# Mutations in a nanobody designed against a Microbacteriaceae hydrolase

The target was a hydrolase from Microbacteriaceae: MDAVSTSERKSVPYRDKTLLFDFDGTLSLGVGPVVAYARAAAQQLAADQADAFVETIVATLEQHPSGRAPGTSAIDGYDLVRLMSADHGIRPDTLGKAYLASRAHLGSPLAPVVAPDGLAEFLSEARQHANLIVATNAPDIRIDAALEMLGLAGLFDATYTSLGKPNGMGAVLDEWLPRGQVLSIGDVWVNDLAPAHARGALTALVGSTSDETPDVTPTFSAHHLHDLYPAITEWLRDSSSSSSSPAPLITPSER

The starting nanobody, numbered sequentially along its chain, was: EVQLVESGGGLVQAGGSLRLSCAASGFTFSDYMMDWYRQAPGKQRVVVASIIDDGTSAYSNSVKGRFTISRDNAKNTVYLQMNSLKPEDTAVYYCAAASASGPAGAGKYWGQGTQVTVSS

Folding the sequences together gives this model.
């Protein structure tokens, strides 16, 4: 809890920088929600087929946590479940219901979530210098509960759900870019970062998909969000980067 | 009719313990995930613990290590053992139930709440 007393009113600090976060794969890690989705989809199958379906998904995600495995065109773990469901004759409307049912468990033991290392501490410091925003395609089902289980409750200034990214990112960017600079942070370039890049925002690509970007180099890139905390903190505190003349940011570490 | 009735709230000094109970009726208890939520004065209601039918549990970081959720499926009751209580734990505590396997739109059932007050 901030040190601000509820019996005293204090001015809100001016914030001309914004951190715009994706949720799944960025703030909320682990394959728990994808496995929950796979289990819900498999309920249409006979018990031995359902067990094999889920075991195949789990094994694939253990080797390829992004869901982008050899022999599949899947772009993430949810797409992996969708493609395998189609191969097993599970209808799209049944799959949609299974997805929604699995989201109702988000952050519970049926769909466990884990935050990147040190994220709550990083965001507590960052919010003194930036607006903190969540922008997700996920429906507004247990997002607040998931944030509580992740230790992130109360840290975000706004949460946008059911956005229909990439197309829906424009409205969010149009609200926050006029306030200053935006750094968009996500694990899927096409959904999270390409729309931001096209509008002149800065980009941070995280996770195992960082080696699958198009020809455009992200401002920051790392397999783990925690590796970017020092570079993002330095950018947040750099008063020259909040001007109308944006400067290229230093990549935090090159391998 | 679905009912969730919380009990066990009260006034306790910081560092003390309380055990909350929630008696459930009107649905098949073992089919439901059970949550404890709390709402501090002027704040939004937030989840503190969740438990599924086999006893597997999850906790918010604010209570992990201090609170223990448990359930007795034979008695249709969920519990919250609260140890090492702090003034920040002062809130109305709500029991909630959501289907573990039903449609997402089946809704969530809520109890009436029980007041916990932790004095410094």
């Amino acid at each position: 809890m901030d040190a601000v007393s509820t019996s005293e009113r204090k001015s809100v600090p001016y914030r001309d920088k914004t951190l715009l976060f994706d949720f799944d794969g960025t703030l909320s890690l682990g394959v728990g929600p994808v496995v929950a989705y796979a289990r819900a989809a498999a309920q249409q199958l006979a018990a031995d087929q359902a067990d094999a379906f889920v075991e195949t998904i789990v094994a694939t995600l253990e080797q390829h946590p992004s869901g982008r495995a050899p022999g599949t065109s899947a772009i993430d773990g949810y797409d992996l479940v969708r493609l395998m469901s189609a191969d097993h004759g599970i209808r799209p409307d049944t799959l949609g219901k299974a997805y929604l049912a699995s989201r109702a468990h988000l952050g519970s033991p049926l769909a466990p979530v884990v935050a990147p290392d040190g994220l709550a501490e990083f965001l507590s410091e960052a919010r003194q210098h930036a607006n903190l925003i969540v922008a997700t395609n996920a429906p507004d089902i247990r997002i607040d509960a998931a944030l509580e289980m992740l230790g992130l409750a109360g840290l975000f200034d706004a949460t946008y759900t059911s956005l229909g990214k990439p197309n829906g990112m424009g409205a969010v960017l149009d609200e926050w870019l006029p306030r200053g600079q935006v750094l968009s942070i996500g694990d899927v370039w096409v959904n999270d970062l390409a729309p931001a890049h096209a509008r002149g925002a800065l980009t941070a690509l995280v996770g195992s998909t960082s080696d699958e970007t198009p020809d455009v180099t992200p401002t920051f890139s790392a397999h783990h969000l925690h590796d970017l905390y020092p570079a993002i903190t330095e950018w947040l505190r750099d008063s020259s980067s909040s001007s109308s003349s944006p400067a290229p940011l230093i990549t935090p570490s090159e391998r | 009719e679905v009912q969730l009735v919380e009990s066990g709230g009260g006034l306790v000094q910081a560092g003390g313990s309380l055990r909350l109970s929630c008696a459930a009726s009107g649905f098949t208890f073992s089919d439901y995930m059970m949550d404890w939520y709390r709402q501090a004065p002027g704040k939004q209601r937030v989840v503190v613990a969740s438990i599924i039918d086999d006893g597997t549990s999850a906790y918010s970081n604010s209570v992990k290590g201090r609170f223990t959720i448990s359930r007795d499926n034979a008695k249709n009751t969920v519990y919250l053992q609260m140890n090492s209580l702090k003034p920040e734990d002062t809130a109305v505590y709500y029991c909630a139930a959501a289907s573990a396997s039903g449609p997402a739109g089946a809704g969530k059932y809520w109890g009436q709440g029980t007041q916990v007050t932790v004095s410094s």

All structures and binding outcomes were computed, and none came from measurement.

## I52T

With I52T applied in CDR2, predicted binding to the target was reduced. Neither this mutant nor the starting design could be placed reliably on the target, so no contact explained the loss. The starting design remained the baseline, the best design so far.

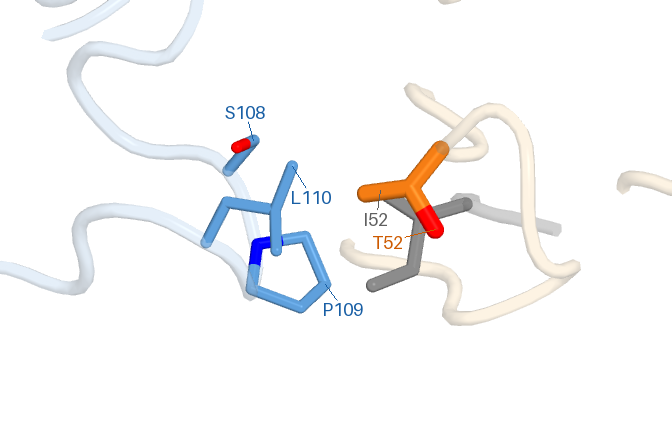
Binder mutation I52T with target S108, P109 and L110, showing the old side chain in gray, the new in orange and target residues in blue. The close-ups each come from a single predicted structure, whose polar contacts are dashed; only those that persist from model to model count as bonds in the text.

## S50T and A104S

This mutant combined S50T in CDR2 with A104S in CDR3; modelled binding diminished. The mutations added a methyl and a hydroxyl group, respectively, but the binder's position stayed uncertain and neither could be blamed individually. Both were discarded.

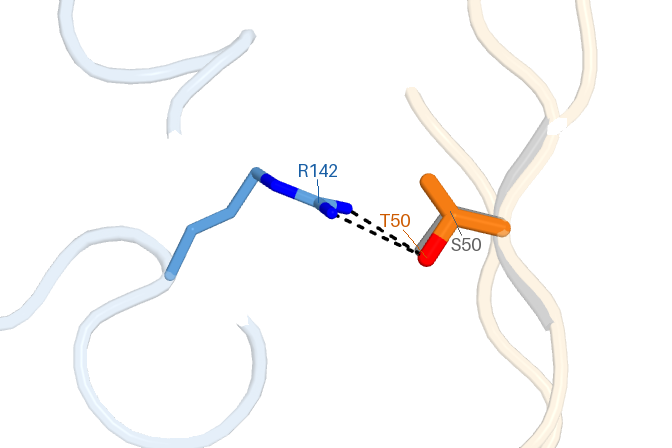
Binder mutation S50T with target R142, the old binder laid onto the new pose.

## I52M and S101G

The binder bearing I52M and S101G was predicted to underperform the baseline. Methionine brought a flexible, unbranched side chain to CDR2, and glycine allowed more backbone freedom in CDR3. No dependable pose emerged to explain the result, and neither was kept.

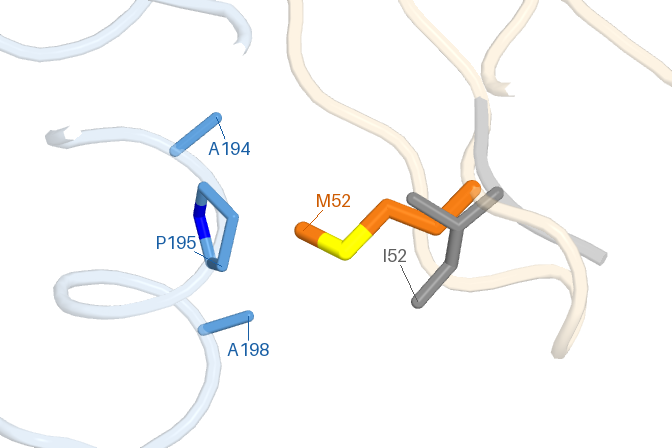
Binder mutation I52M with target A194, P195 and A198, the old binder superimposed on the new pose.

## S57T, S101G and A104E

The net result of S57T, S101G and A104E was poorer predicted binding. With the binding mode still unresolved, neither the bulkier CDR2 residue nor the more flexible, more acidic CDR3 could be tied to a contact. The baseline stood.

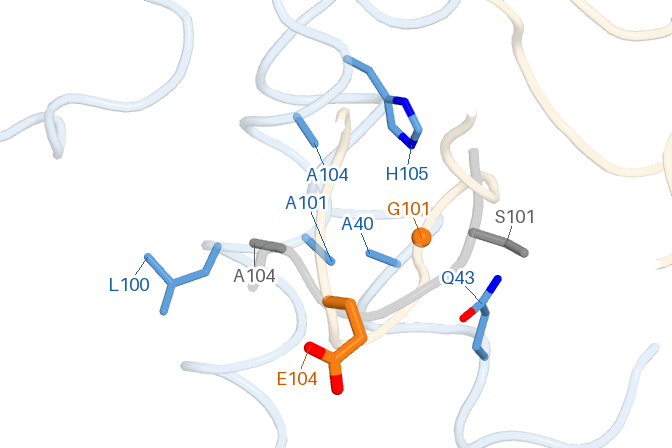
Binder mutations A104E and S101G with target residues including Q43, A101 and H105.

## I52V and A100V

With I52V and A100V applied, computed binding was roughly maintained. One hydrophobic side chain shrank in CDR2 while another grew in CDR3. The pose remained doubtful, and the mutations could have been either neutral or mutually offsetting. Neither was adopted.

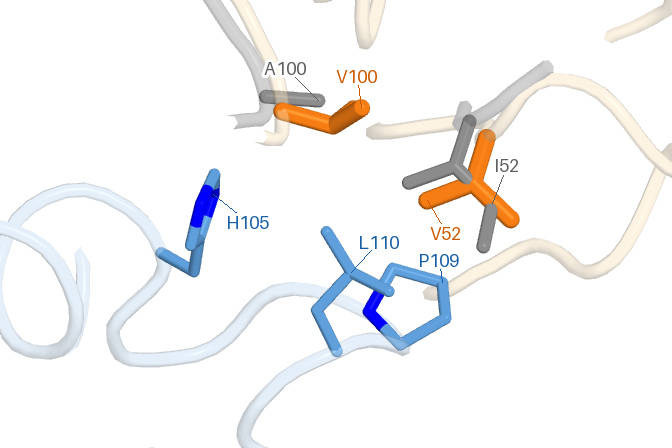
Binder mutations A100V and I52V with target H105, P109 and L110.

## D35Y

This mutant carried D35Y in CDR1; predicted binding diminished. A small acidic side chain became a large aromatic one, but without a trustworthy pose, lost charge and added bulk could not be distinguished as causes. The binder kept D35.

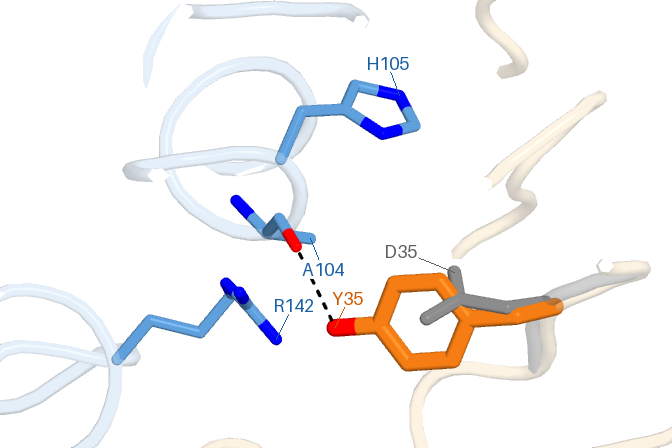
Binder mutation D35Y with target A104, H105 and R142, the old binder laid onto the new pose.

## A100T and G102P

The binder bearing A100T and G102P in CDR3 outperformed the baseline in predicted binding. A credible pose now appeared, with binder T100 resting against target L110 and binder P102 against target Q43 and A101.

Threonine offers a methyl group suited to a leucine neighbour, and replacing glycine with proline restricts the backbone, which may have held the loop in a complementary shape. Their contributions were not separated, and both entered the new baseline.

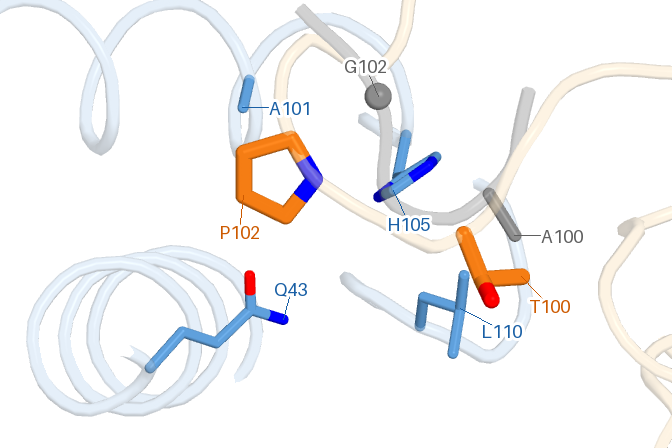
Binder mutations A100T and G102P with target Q43, A101, H105 and L110.

## D53S and A104E

On balance, D53S and A104E left predicted binding essentially unaffected. Neither binder position made a persistent target contact before or after, which probably explained why removing a charge from CDR2 and adding one to CDR3 mattered little. The pair was not retained.

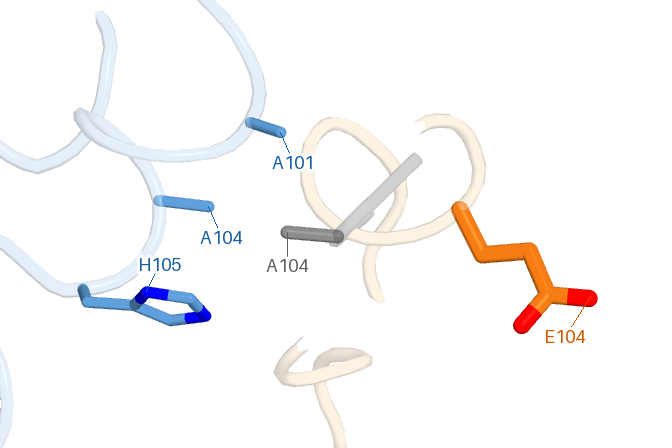
Binder mutation A104E with the target's A101, A104 and H105.

## S57A

With S57A applied in CDR2, binding was expected to stay about the same. Serine and alanine alike only grazed target P109, suggesting that the hydroxyl contributed little at this edge of the interface. The baseline kept S57.

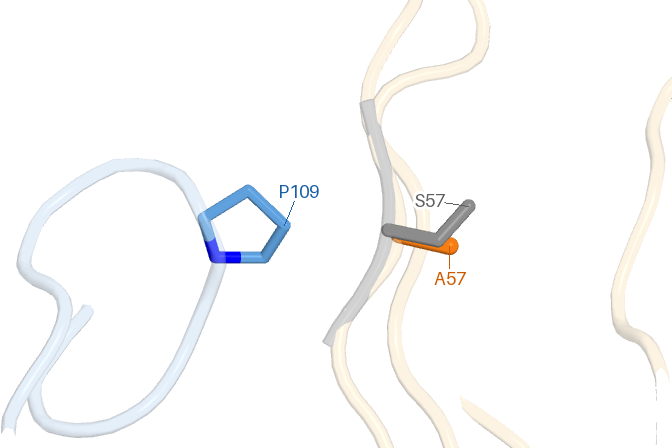
Binder mutation S57A with target P109.

## S101E, P103T and A104E

This mutant combined S101E, P103T and A104E in CDR3; modelled binding was enhanced. Where binder S101 had only brushed target Q43, E101 formed a hydrogen bond to it. Binder positions 103 and 104 had lacked stable contacts, but T103 now lightly touched target A101 and E104 formed a salt bridge with target K97.

Glutamate has the reach and the carboxylate to engage both a glutamine amide and a lysine amine. However, A104E had made no such bridge when paired with D53S, so its contact plausibly depended on the neighbouring loop changes. All three mutations were carried forward, with none individually credited.

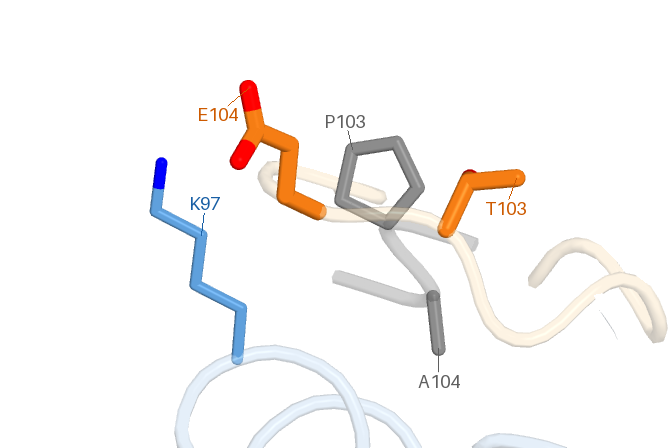
Binder mutations A104E and P103T with target K97, the old binder superimposed on the new pose.

## A58G and E101G

The binder bearing A58G and E101G fell short of the baseline in predicted binding. In CDR2, A58 had packed against target P109, whereas G58 only skimmed target P109 and M149. In CDR3, G101 lost the hydrogen bond to target Q43 and kept only a faint contact.

New packing between binder M33 and target H105 apparently did not compensate. Either missing side chain, or the flexibility of glycine, could have caused the decline, and both mutations were dropped.

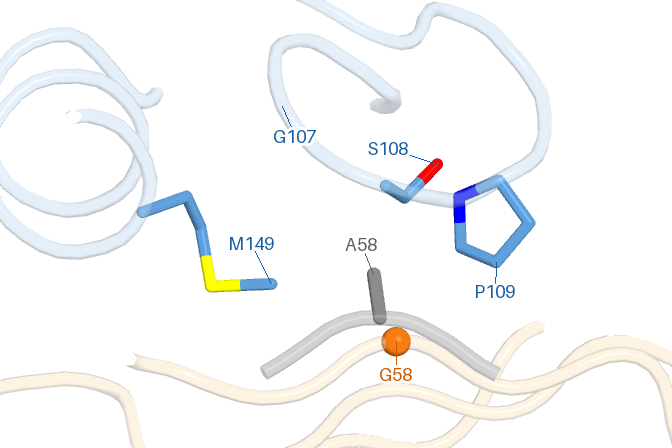
Binder mutation A58G with target G107, S108, P109 and M149.

## K108E

Overall, K108E in CDR3 left computed binding about the same. Binder K108 had lain near the likewise positive target R142, but E108 formed no salt bridge or other lasting target contact. Binder T103 meanwhile gained a hydrogen bond to target Q43. The apparent repulsion was therefore probably not a major cost, and the baseline retained lysine.

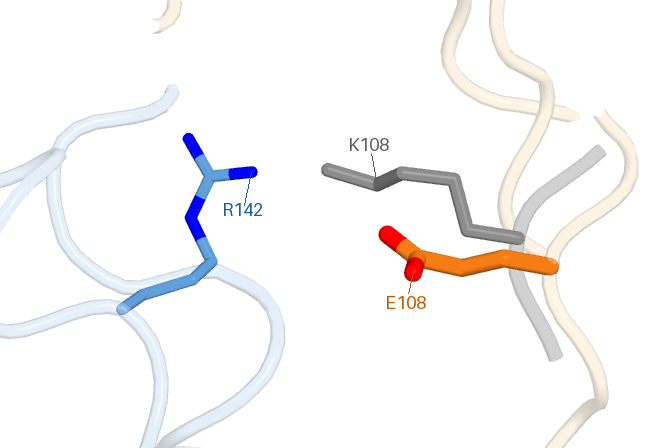
Binder mutation K108E with target R142.

## I52L

With I52L applied, predicted binding was sharply reduced. Binder I52 had nestled against target P109 and L110, whereas the mutant could no longer be positioned with confidence. Leucine matches isoleucine in size and hydrophobicity but branches farther from the backbone, suggesting that this patch was sensitive to shape. Isoleucine stayed.

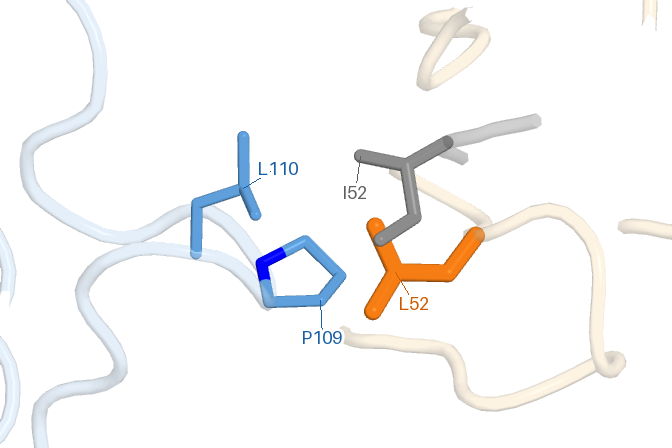
Binder mutation I52L with target P109 and L110.

## I52T and T103V

This mutant paired I52T with T103V; modelled binding diminished greatly. In the baseline, binder I52 lay against target P109 and L110, and binder T103 just reached target A101. The mutant had no reliable pose and was discarded.

A smaller, polar residue facing the nonpolar patch was the likelier cause, since I52T alone had also impaired the starting design, although a contribution from T103V could not be excluded.

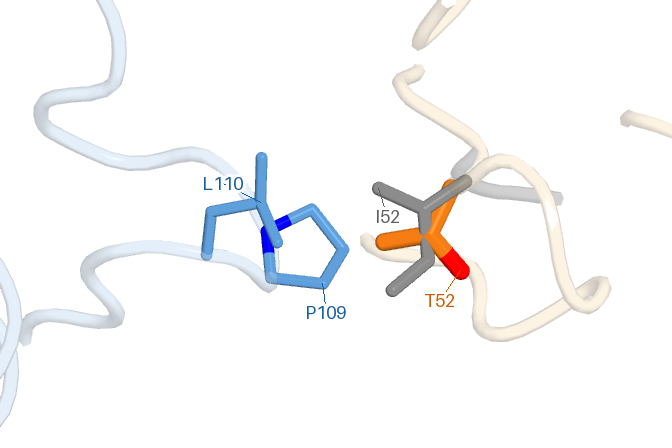
Binder mutation I52T with target P109 and L110.

## S99L

The binder bearing S99L in CDR3 was predicted to outperform the baseline by a wide margin. Serine and leucine both made a backbone hydrogen bond to target H105, so direct contacts did not explain the gain.

Elsewhere, binder S50 shifted its packing from target S108 to P109, binder P102 settled against target H105, and binder N61 gained a backbone-to-backbone hydrogen bond with target E148. The salt bridge between binder D35 and target R142 was lost. Leucine may have altered the loop's internal packing and thereby reseated the nanobody. S99L joined the baseline.

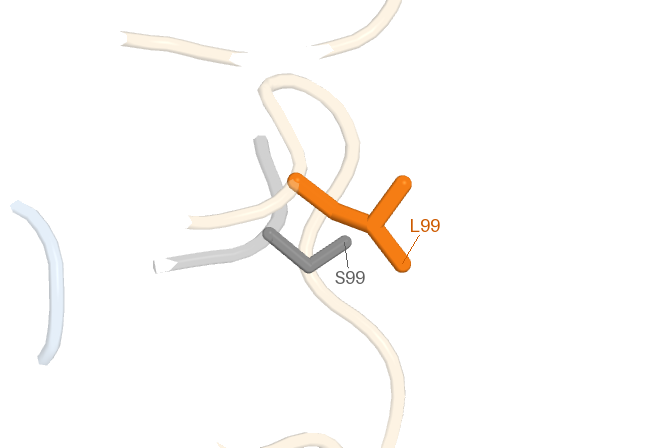
Binder mutation S99L, with no target residue close enough to be drawn.

## I52V

The outcome of I52V was poorer predicted binding. Like isoleucine, binder V52 packed against target P109 and L110, but the backbone hydrogen bond between binder N61 and target E148 disappeared.

Valine keeps isoleucine's branching with one carbon fewer, which may have preserved the local fit while shifting the framework. Its earlier neutral showing had come alongside A100V and without a defined pose. The mutation was not kept.

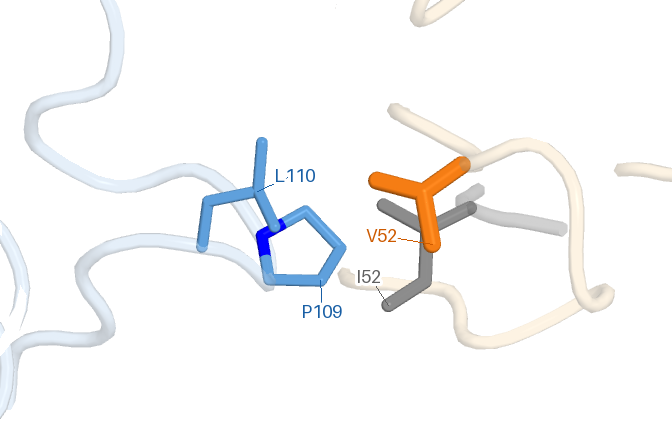
Binder mutation I52V with target P109 and L110.

## The resulting design and what the predictions favored

The best design carried S99L, A100T, S101E, G102P, P103T and A104E, all in CDR3. It was predicted to bind far better than the starting nanobody, although confidence in its interface was only moderate.

Its sequence was: EVQLVESGGGLVQAGGSLRLSCAASGFTFSDYMMDWYRQAPGKQRVVVASIIDDGTSAYSNSVKGRFTISRDNAKNTVYLQMNSLKPEDTAVYYCAAALTEPTEGAGKYWGQGTQVTVSS

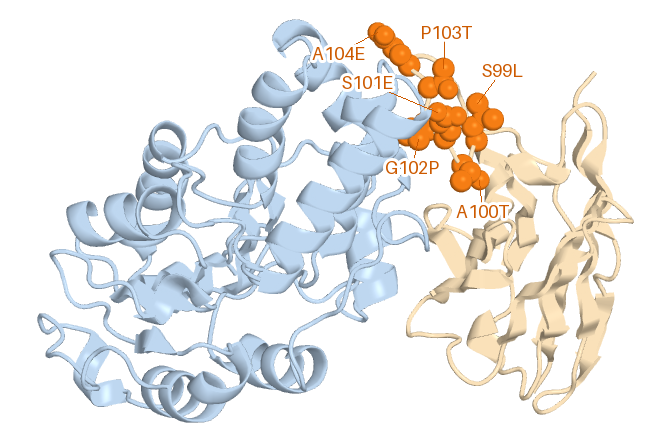
The final complex, with the target in pale blue, the binder in pale orange and side chains that differ from the start as orange spheres.

The predictions favored close, largely nonpolar packing around target P109 and L110, supplied by binder M33, S50, I52, T56, A58 and T100. No tested replacement bettered isoleucine at position 52. In CDR3, they favored leucine at 99, probably for an indirect structural role, within a loop presenting a rigid proline at 102 to target A101 and H105 and a hydrogen-bonding glutamate at 101 to target Q43. Binder E104 met target K97, though in the final model through packing rather than a salt bridge.

The framework also contributed, through residues that were never varied. Binder Y37 hydrogen-bonded to target R142, binder V47 lay against target A145 and M149, and binder S60, N61 and S62 engaged target E148.

The changes tried at binder positions 53, 57 and 108 made little difference. The predictions disfavored reshaping, shortening or adding polarity to binder I52, introducing glycines at 58 and 101 together and, at least in the starting design, placing tyrosine at 35.